Target, a thioredoxin-like protein: MNAPNPAPVLDVWCELQCPDCRTALDDVRALRERYGDRIEIRLRHFPLDKHPYSFAGAQAAEEAFVQGKGWPYVEAVLGRVEEFAAKGEPFLLEVAGELGLDAEEFDTALIDGRHILIVDADQAEGKVIGVKGTPTYEIDGKMLDGSKNQAGLRAQIEAIVDGLLGA

Starting binder, a 65-residue miniprotein: MRREEEEEEILLALAPRARRYRERFRRRDRELNELLEGFTDEEYVRFLLAERRAYRDEYRDYYRF

A model of the two together, with the target as the first chain:
Amino acid sequence: MNAPNPAPVLDVWCELQCPDCRTALDDVRALRERYGDRIEIRLRHFPLDKHPYSFAGAQAAEEAFVQGKGWPYVEAVLGRVEEFAAKGEPFLLEVAGELGLDAEEFDTALIDGRHILIVDADQAEGKVIGVKGTPTYEIDGKMLDGSKNQAGLRAQIEAIVDGLLGA
Amino acid sequence: MRREEEEEEILLALAPRARRYRERFRRRDRELNELLEGFTDEEYVRFLLAERRAYRDEYRDYYRF
Repeated sequence: MNAPNPAPVLDVWCELQCPDCRTALDDVRALRERYGDRIEIRLRHFPLDKHPYSFAGAQAAEEAFVQGKGWPYVEAVLGRVEEFAAKGEPFLLEVAGELGLDAEEFDTALIDGRHILIVDADQAEGKVIGVKGTPTYEIDGKMLDGSKNQAGLRAQIEAIVDGLLGA
Repeated sequence: MRREEEEEEILLALAPRARRYRERFRRRDRELNELLEGFTDEEYVRFLLAERRAYRDEYRDYYRF
């Protein structure tokens, strides 16, 4: 009875050039609305080799997180994923400016490699635990691969969370 | 909350990249740089990851959805 029950953690393995990750944001919003602070939702970087701007997008997201607007940045880039694919890395700076981020610091962060370790480490971890594509949901040691079909995955996440919360 | 075996596998995957990290993450503290130069690649990456995780914990609110 004496150990706290920390909020379950949902890791969302994704990358910003992935159109299916835009769709996963609908799941994330619904889960936040349903559970509030009773779950923790984290973005985990998993850049895909097939997407040429994916690694840069992950670095950009991390800088946006450090500046306190990470999730708004992720939502903005994924919401315009076709523009990102067409424009490449300049689009990342454009979105940073639109959100009022420190543009000079942001631009420097994309060049000096300050976030390379975190992105590399997330990607390596994802590969070690079996992430095969994006989006992939991870919760309570279970992997739910949404890279081919996301139907029903939110309901599975809800069932897992409800069980952990003792509902 | 990765198993120790998975954490070691992650470190081994990253260790070959240590030269890249050493070049990019030079410190202003000369004594610390000298200490880190004596680390193996795996020790160095382990140190960097621990440091970065501590930083992310300090700014946890920025990472919340």

The site is largely helical. Binder helices lie along target residues 112 to 129, where the nonpolar I116, L117, A121, A124 and V128 alternate with acidic side chains. The binder's tail reaches a second patch around target R32, E40, E62, F65 and W71. All structures and binding effects here are computed estimates that await experimental testing.

## R20->E with R60->G

Binder R20, in helix 2, grazes target I116, while R60, in the tail, forms a salt bridge with target E40. Per the model, the two mutations probably leave recognition intact. E20 still grazes the target and G60 has no steady partner, so the salt bridge appears dispensable. The starting design remains the current lead.

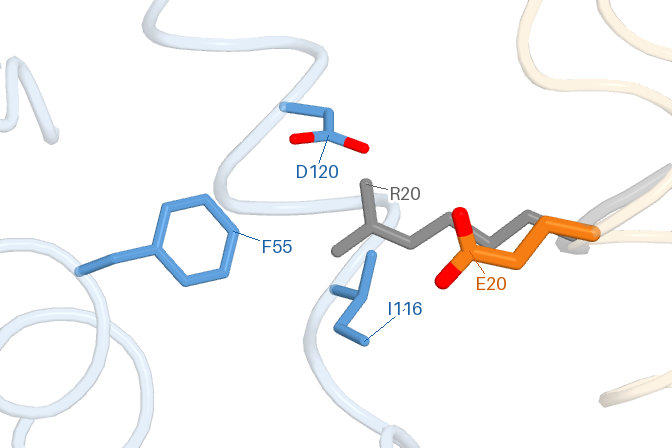
R20->E near target F55, I116 and D120, with the old side chain gray, the new one orange and target residues blue. Dashes in these pictures mark polar contacts in a single prediction; the text goes by what most predictions agree on, which may be fewer bonds.

## I10->V with L48->Q

Binder I10, in helix 1, rests against target A124, E125 and V128, and L48, in helix 4, against target L117. Predicted affinity decreases relative to the current lead. V10 trades target V128 for A121, Q48 still meets L117, and binder R2 loses its salt bridge to target E125. Either the shorter side chain or the new polar amide could weaken nonpolar packing.

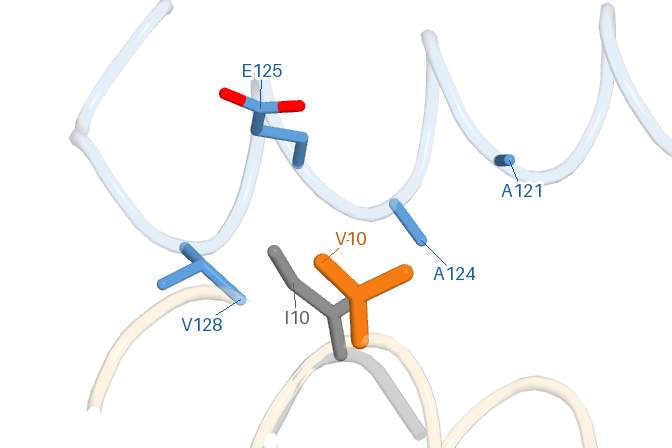
I10->V beside target A121, A124, E125 and V128.

## R28->L

Binder R28 lies in a loop and has no steady target contact. Modelled binding after the mutation is, tentatively, much reduced. L28 has no partner either, although binder R27 now approaches the like-charged target R114. The contacts do little to explain so large a loss.

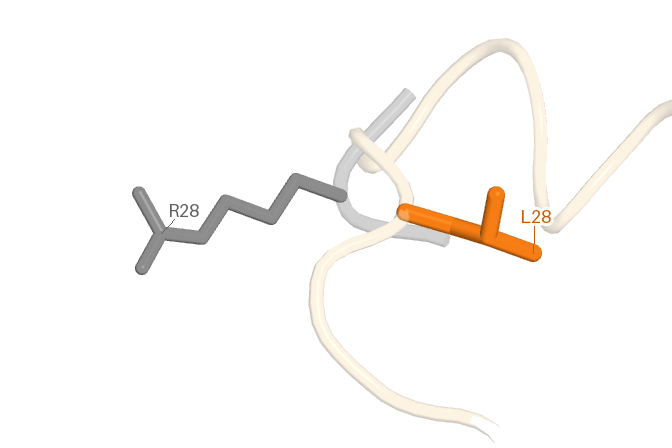
R28->L, with no target residue close enough to draw.

## F25->R

Binder F25, a loop residue, lies against target R114 and L117. Per the model, arginine here probably impairs recognition severely. R25 makes no steady contact, and binder R26 and R64 come near target R114 and R32, respectively. Lost aromatic packing and crowded positive charge are plausible causes.

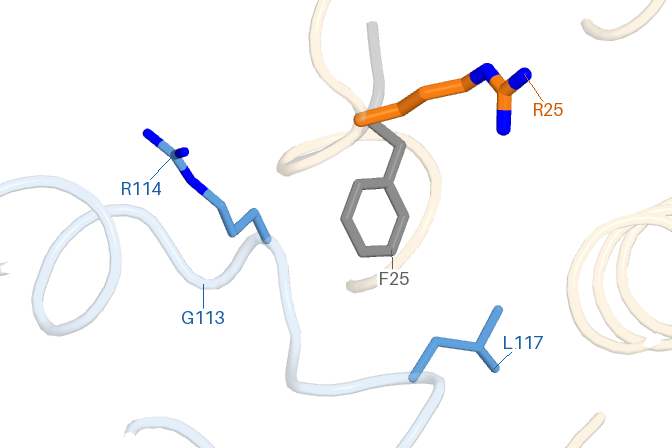
F25->R near target G113, R114 and L117.

## E9->N with R60->E

Binder E9, in helix 1, touches target V128, and R60 pairs with target E40. Computed affinity falls sharply against the current lead. N9 keeps its contact, but E60 places one carboxylate near another. Since glycine is tolerated at position 60, repulsion is a likelier cause than the missing salt bridge, though N9 may contribute.

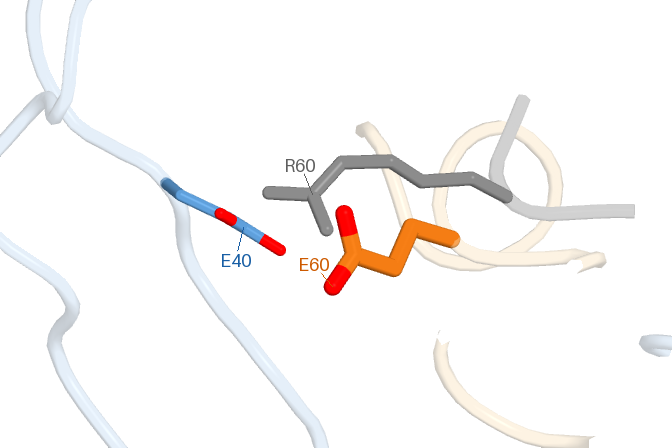
R60->E beside target E40.

## I10->E

This mutant changes only the binder isoleucine that meets target A124, E125 and V128. Predicted binding is much reduced, and the model cannot place the binder reliably. A carboxylate probably suits neither the nonpolar surface nor the neighboring acid.

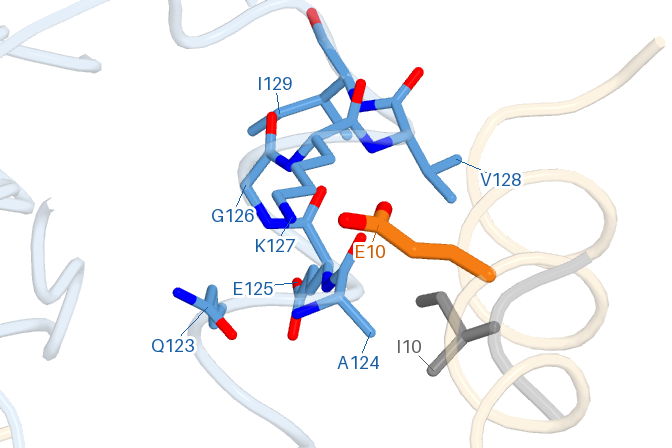
I10->E overlaid on the earlier pose, along target residues Q123 to I129.

## A13->G with Y62->K

Binder A13, in helix 1, brushes target A124, while Y62, in the tail, covers target F65, V66 and G68. Per the model, the pair probably impairs recognition greatly. No dependable binding geometry emerges. Glycine may loosen the helix and lysine removes an aromatic face, but their effects cannot be separated.

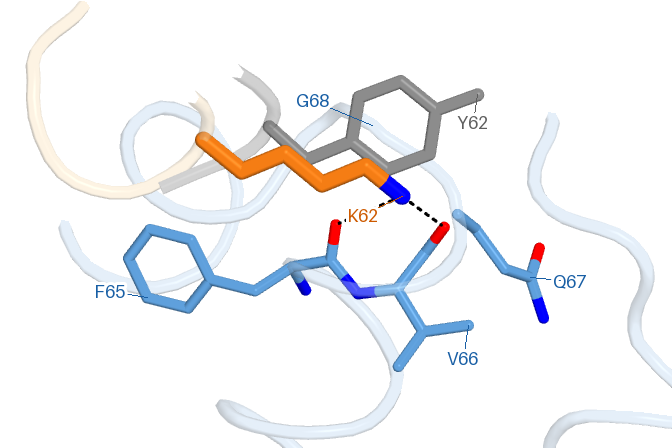
Y62->K near target F65, V66, Q67 and G68.

## I10->F with R52->N

These mutations replace binder I10, on the target's A124 to V128 stretch, and R52, in helix 4, which pairs with target E62 and touches I118. Expected affinity drops far below that of the current lead, and the binder's placement becomes uncertain. The ring may be too bulky, while asparagine lacks the reach and charge for the salt bridge.

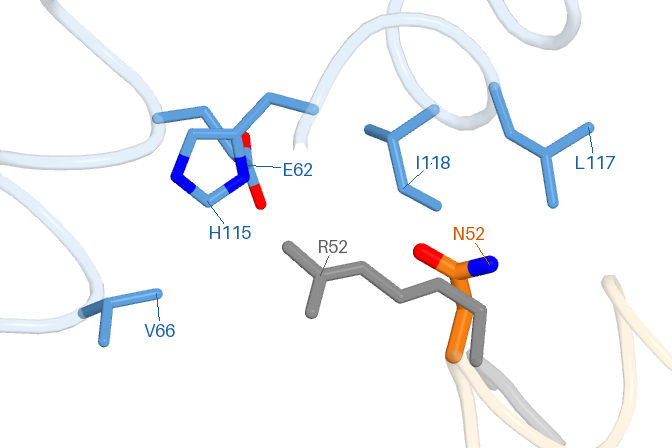
R52->N overlaid on the earlier pose, near target E62, V66, H115, L117 and I118.

## R56->E with F65->L

Binder R56, in helix 4, sits near the like-charged target R44. The binder's terminal F65 nestles among target V28, R29, R32, W71 and E75. Modelled binding is, tentatively, unchanged, and the current lead stays. E56 has no steady partner, and L65 only skims target G68, G70, W71 and P72. Relief of repulsion may offset lost packing, or neither contact may matter much.

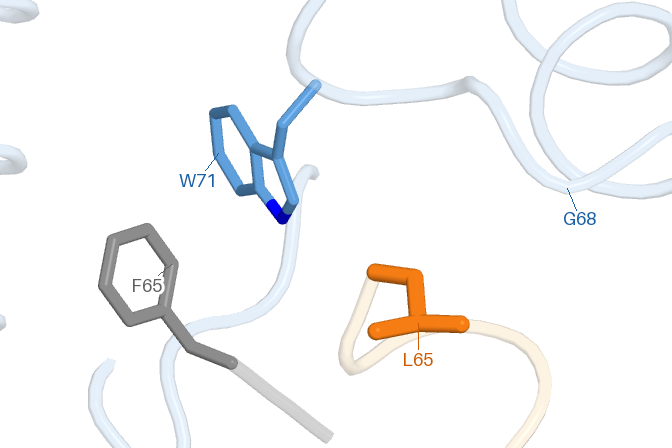
F65->L near target G68 and W71, with the old binder overlaid on the new pose.

## I10->R

Arginine replaces the binder isoleucine lying against target A124, E125 and V128. Per the model, this probably impairs recognition severely, leaving no trustworthy pose. Although arginine could in principle pair with target E125, the position seems to need compact nonpolar packing more than a complementary charge.

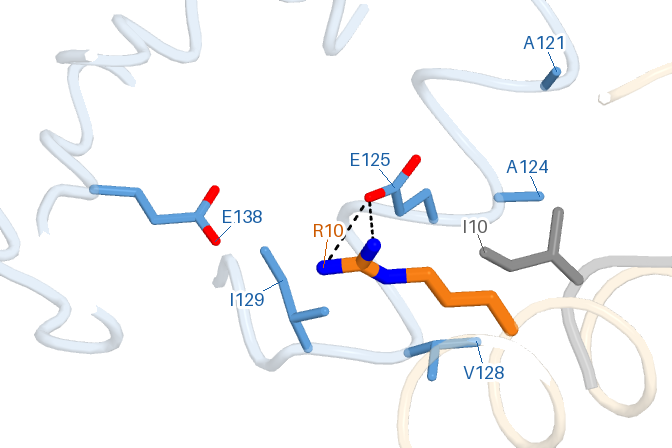
I10->R near target A121, A124, E125, V128, I129 and E138.

## I10->Y with L14->F

Binder I10 and L14 sit a turn apart on helix 1, with L14 extending the contact to target D120 and A121. Predicted affinity decreases steeply relative to the current lead. The model finds no settled arrangement, perhaps because two rings cannot fit where the helices pack closely over target A121 and A124.

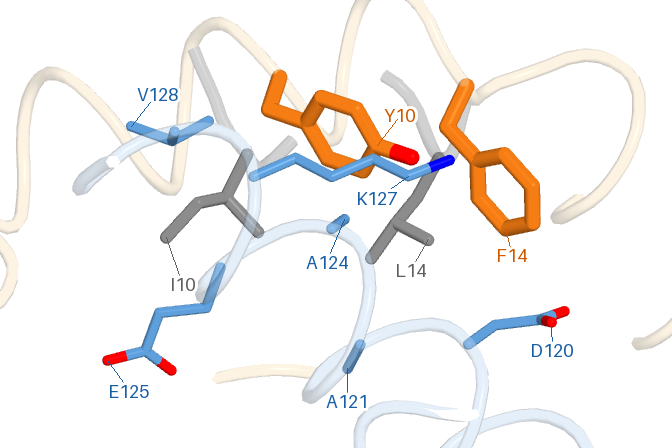
L14->F and I10->Y overlaid on the earlier pose, near target D120, A121, A124, E125, K127 and V128.

## R2->Q

Binder R2 forms salt bridges with target E125 and E138 and touches I129, despite lying near target R44. Computed binding after the mutation is, tentatively, reduced. Q2 holds no steady contact, suggesting that the two salt bridges outweigh the nearby repulsion.

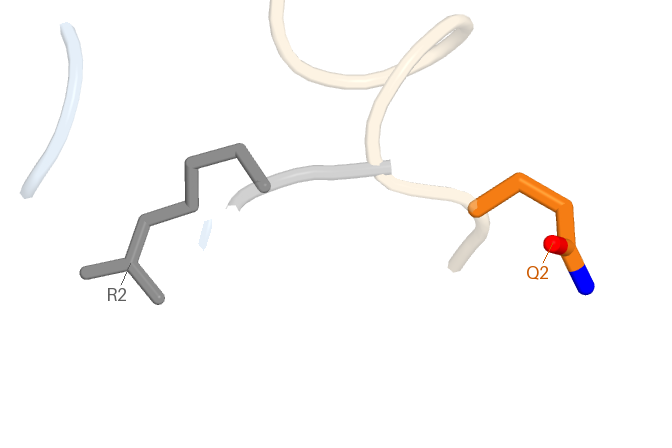
R2->Q, with the old binder overlaid on the new pose and no target residue close enough to draw.

## I10->M with F25->M

Methionine replaces both binder I10, against target A124, E125 and V128, and binder F25, against target R114 and L117. Per the model, this probably impairs recognition. M10 touches only target A121 and E125, and M25 has no steady partner. Nonpolar character alone seems insufficient, with shape mattering at one or both positions.

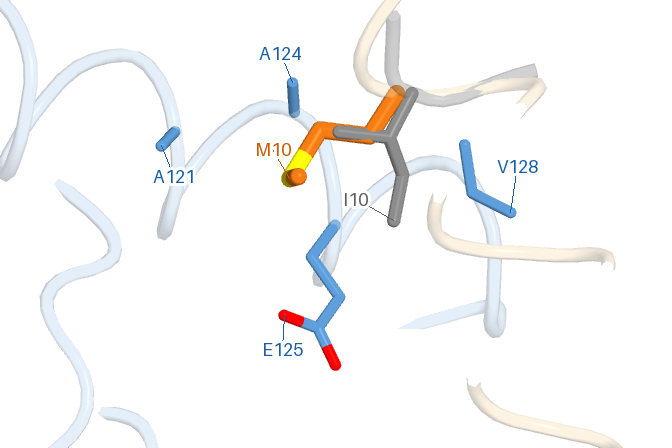
I10->M beside target A121, A124, E125 and V128.

## L12->A with R64->Q

Binder L12, in helix 1, has no steady target contact, and R64, in the tail, only brushes target D37 and W71. Predicted affinity increases, and this mutant becomes the current lead. A12 remains out of contact, whereas Q64 hydrogen-bonds to target R32, E40 and the backbone of I41. A neutral amide can both donate and accept hydrogen bonds, which suits this mixed-charge patch. That is a plausible explanation, though neither mutation is tested alone.

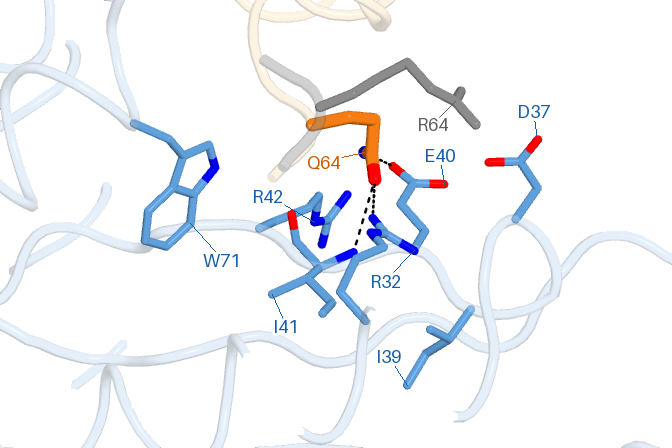
R64->Q among target R32, D37, I39, E40, I41, R42 and W71.

## R2->N with I10->H

In the new lead, binder R2 still pairs with target E125 and E138, and I10 still meets target A124, E125 and V128. Modelled binding after both mutations is much reduced, with no reliable placement. Losing the charge and adding a polar ring may undermine neighboring contacts together.

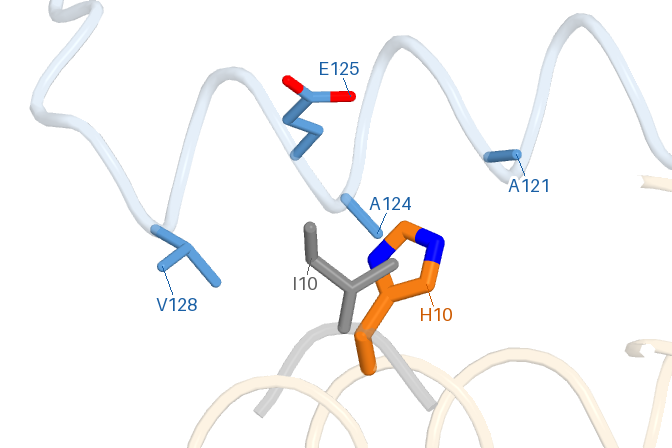
I10->H near target A121, A124, E125 and V128.

## Y21->L

Binder Y21, in helix 2, lies against target L117 and D120 and hydrogen-bonds to the latter. Per the model, leucine probably impairs recognition. L21 touches target I116 and L117 but cannot form that bond, and binder R24 loses its hold on target D112, G113 and I116. Tyrosine likely suits this boundary between nonpolar and acidic surface.

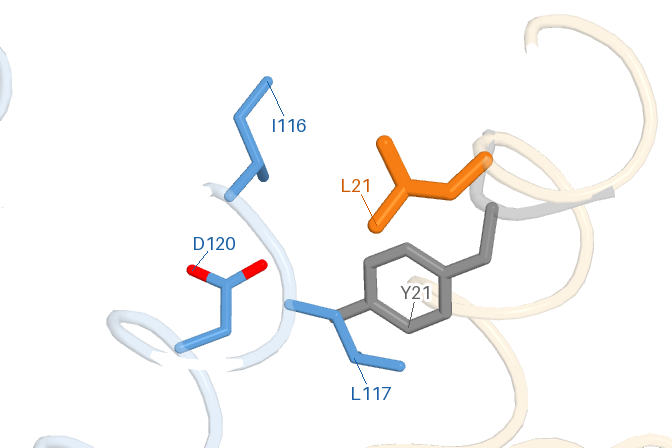
Y21->L beside target I116, L117 and D120.

## I10->K

Lysine replaces binder I10 at its contact with target A124, E125 and V128. Expected affinity falls far below that of the current lead, and no pose is convincing. As with glutamate and arginine, the likely problem is a charge where nonpolar packing is needed.

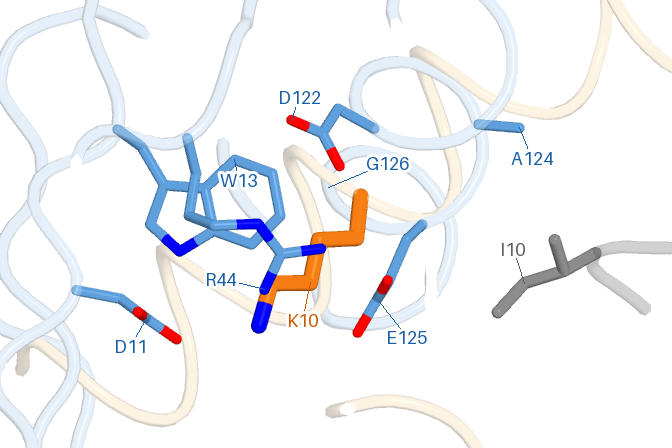
I10->K overlaid on the earlier pose, with target D11, W13, R44, D122, A124, E125 and G126.

## Y63->F

Binder Y63, in the tail, touches target E62 and F65, hydrogen-bonding to E62 and, through its backbone, to W71. Predicted binding after the mutation is, tentatively, improved, and this mutant becomes the current lead. F63 moves onto target R32 and E40, while binder Y59 takes over the contacts with target E62 and F65. Removing the hydroxyl may free the tail to settle into a better fit.

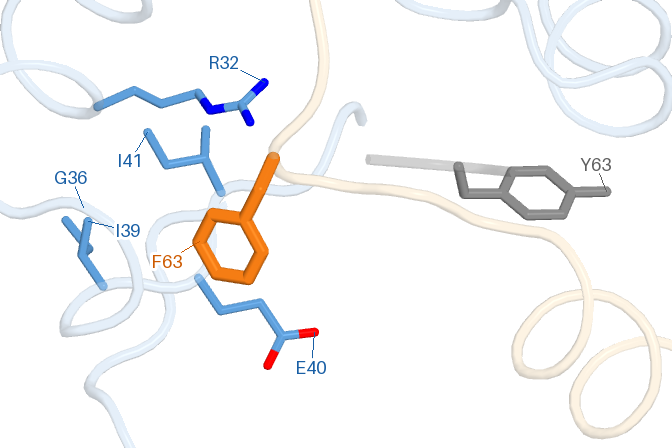
Y63->F near target R32, G36, I39, E40 and I41, with the old binder overlaid on the new pose.

## What the target favors

The best design carries L12->A, R64->Q and Y63->F, and is predicted to bind far better than the start, with a confidently modelled interface.

Final binder: MRREEEEEEILAALAPRARRYRERFRRRDRELNELLEGFTDEEYVRFLLAERRAYRDEYRDYFQF

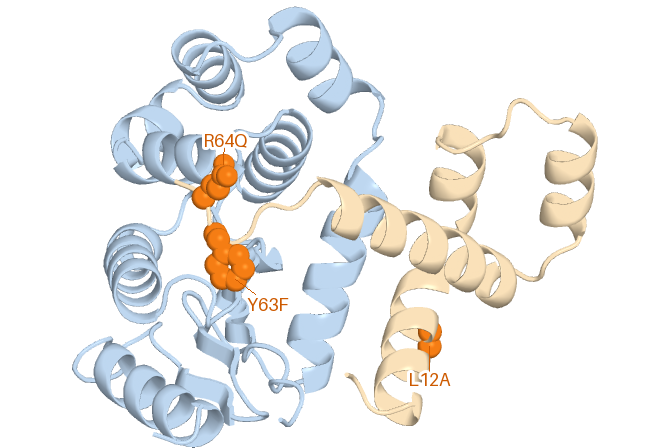
The final complex, with the target pale blue, the binder pale orange and changed side chains as orange spheres.

The predictions favor keeping the contacts along the target's 112 to 129 stretch. Binder position 10 prefers isoleucine against target A124, E125 and V128; every mutant that replaces it fares worse, though only the charged replacements are tested alone. Position 2 favors arginine for target E125 and E138, position 21 a tyrosine that can hydrogen-bond to target D120, and position 25 a phenylalanine against target R114 and L117. Binder R28 is also worth keeping, for unclear reasons.

The tail appears more adaptable. The best predictions have phenylalanine at binder position 63 and a neutral amide at 64, near target R32 and E40. The models argue against charge at position 10 and added positive charge near target R114, and, less certainly, against bulky rings at positions 10 and 14 or an acid facing target E40.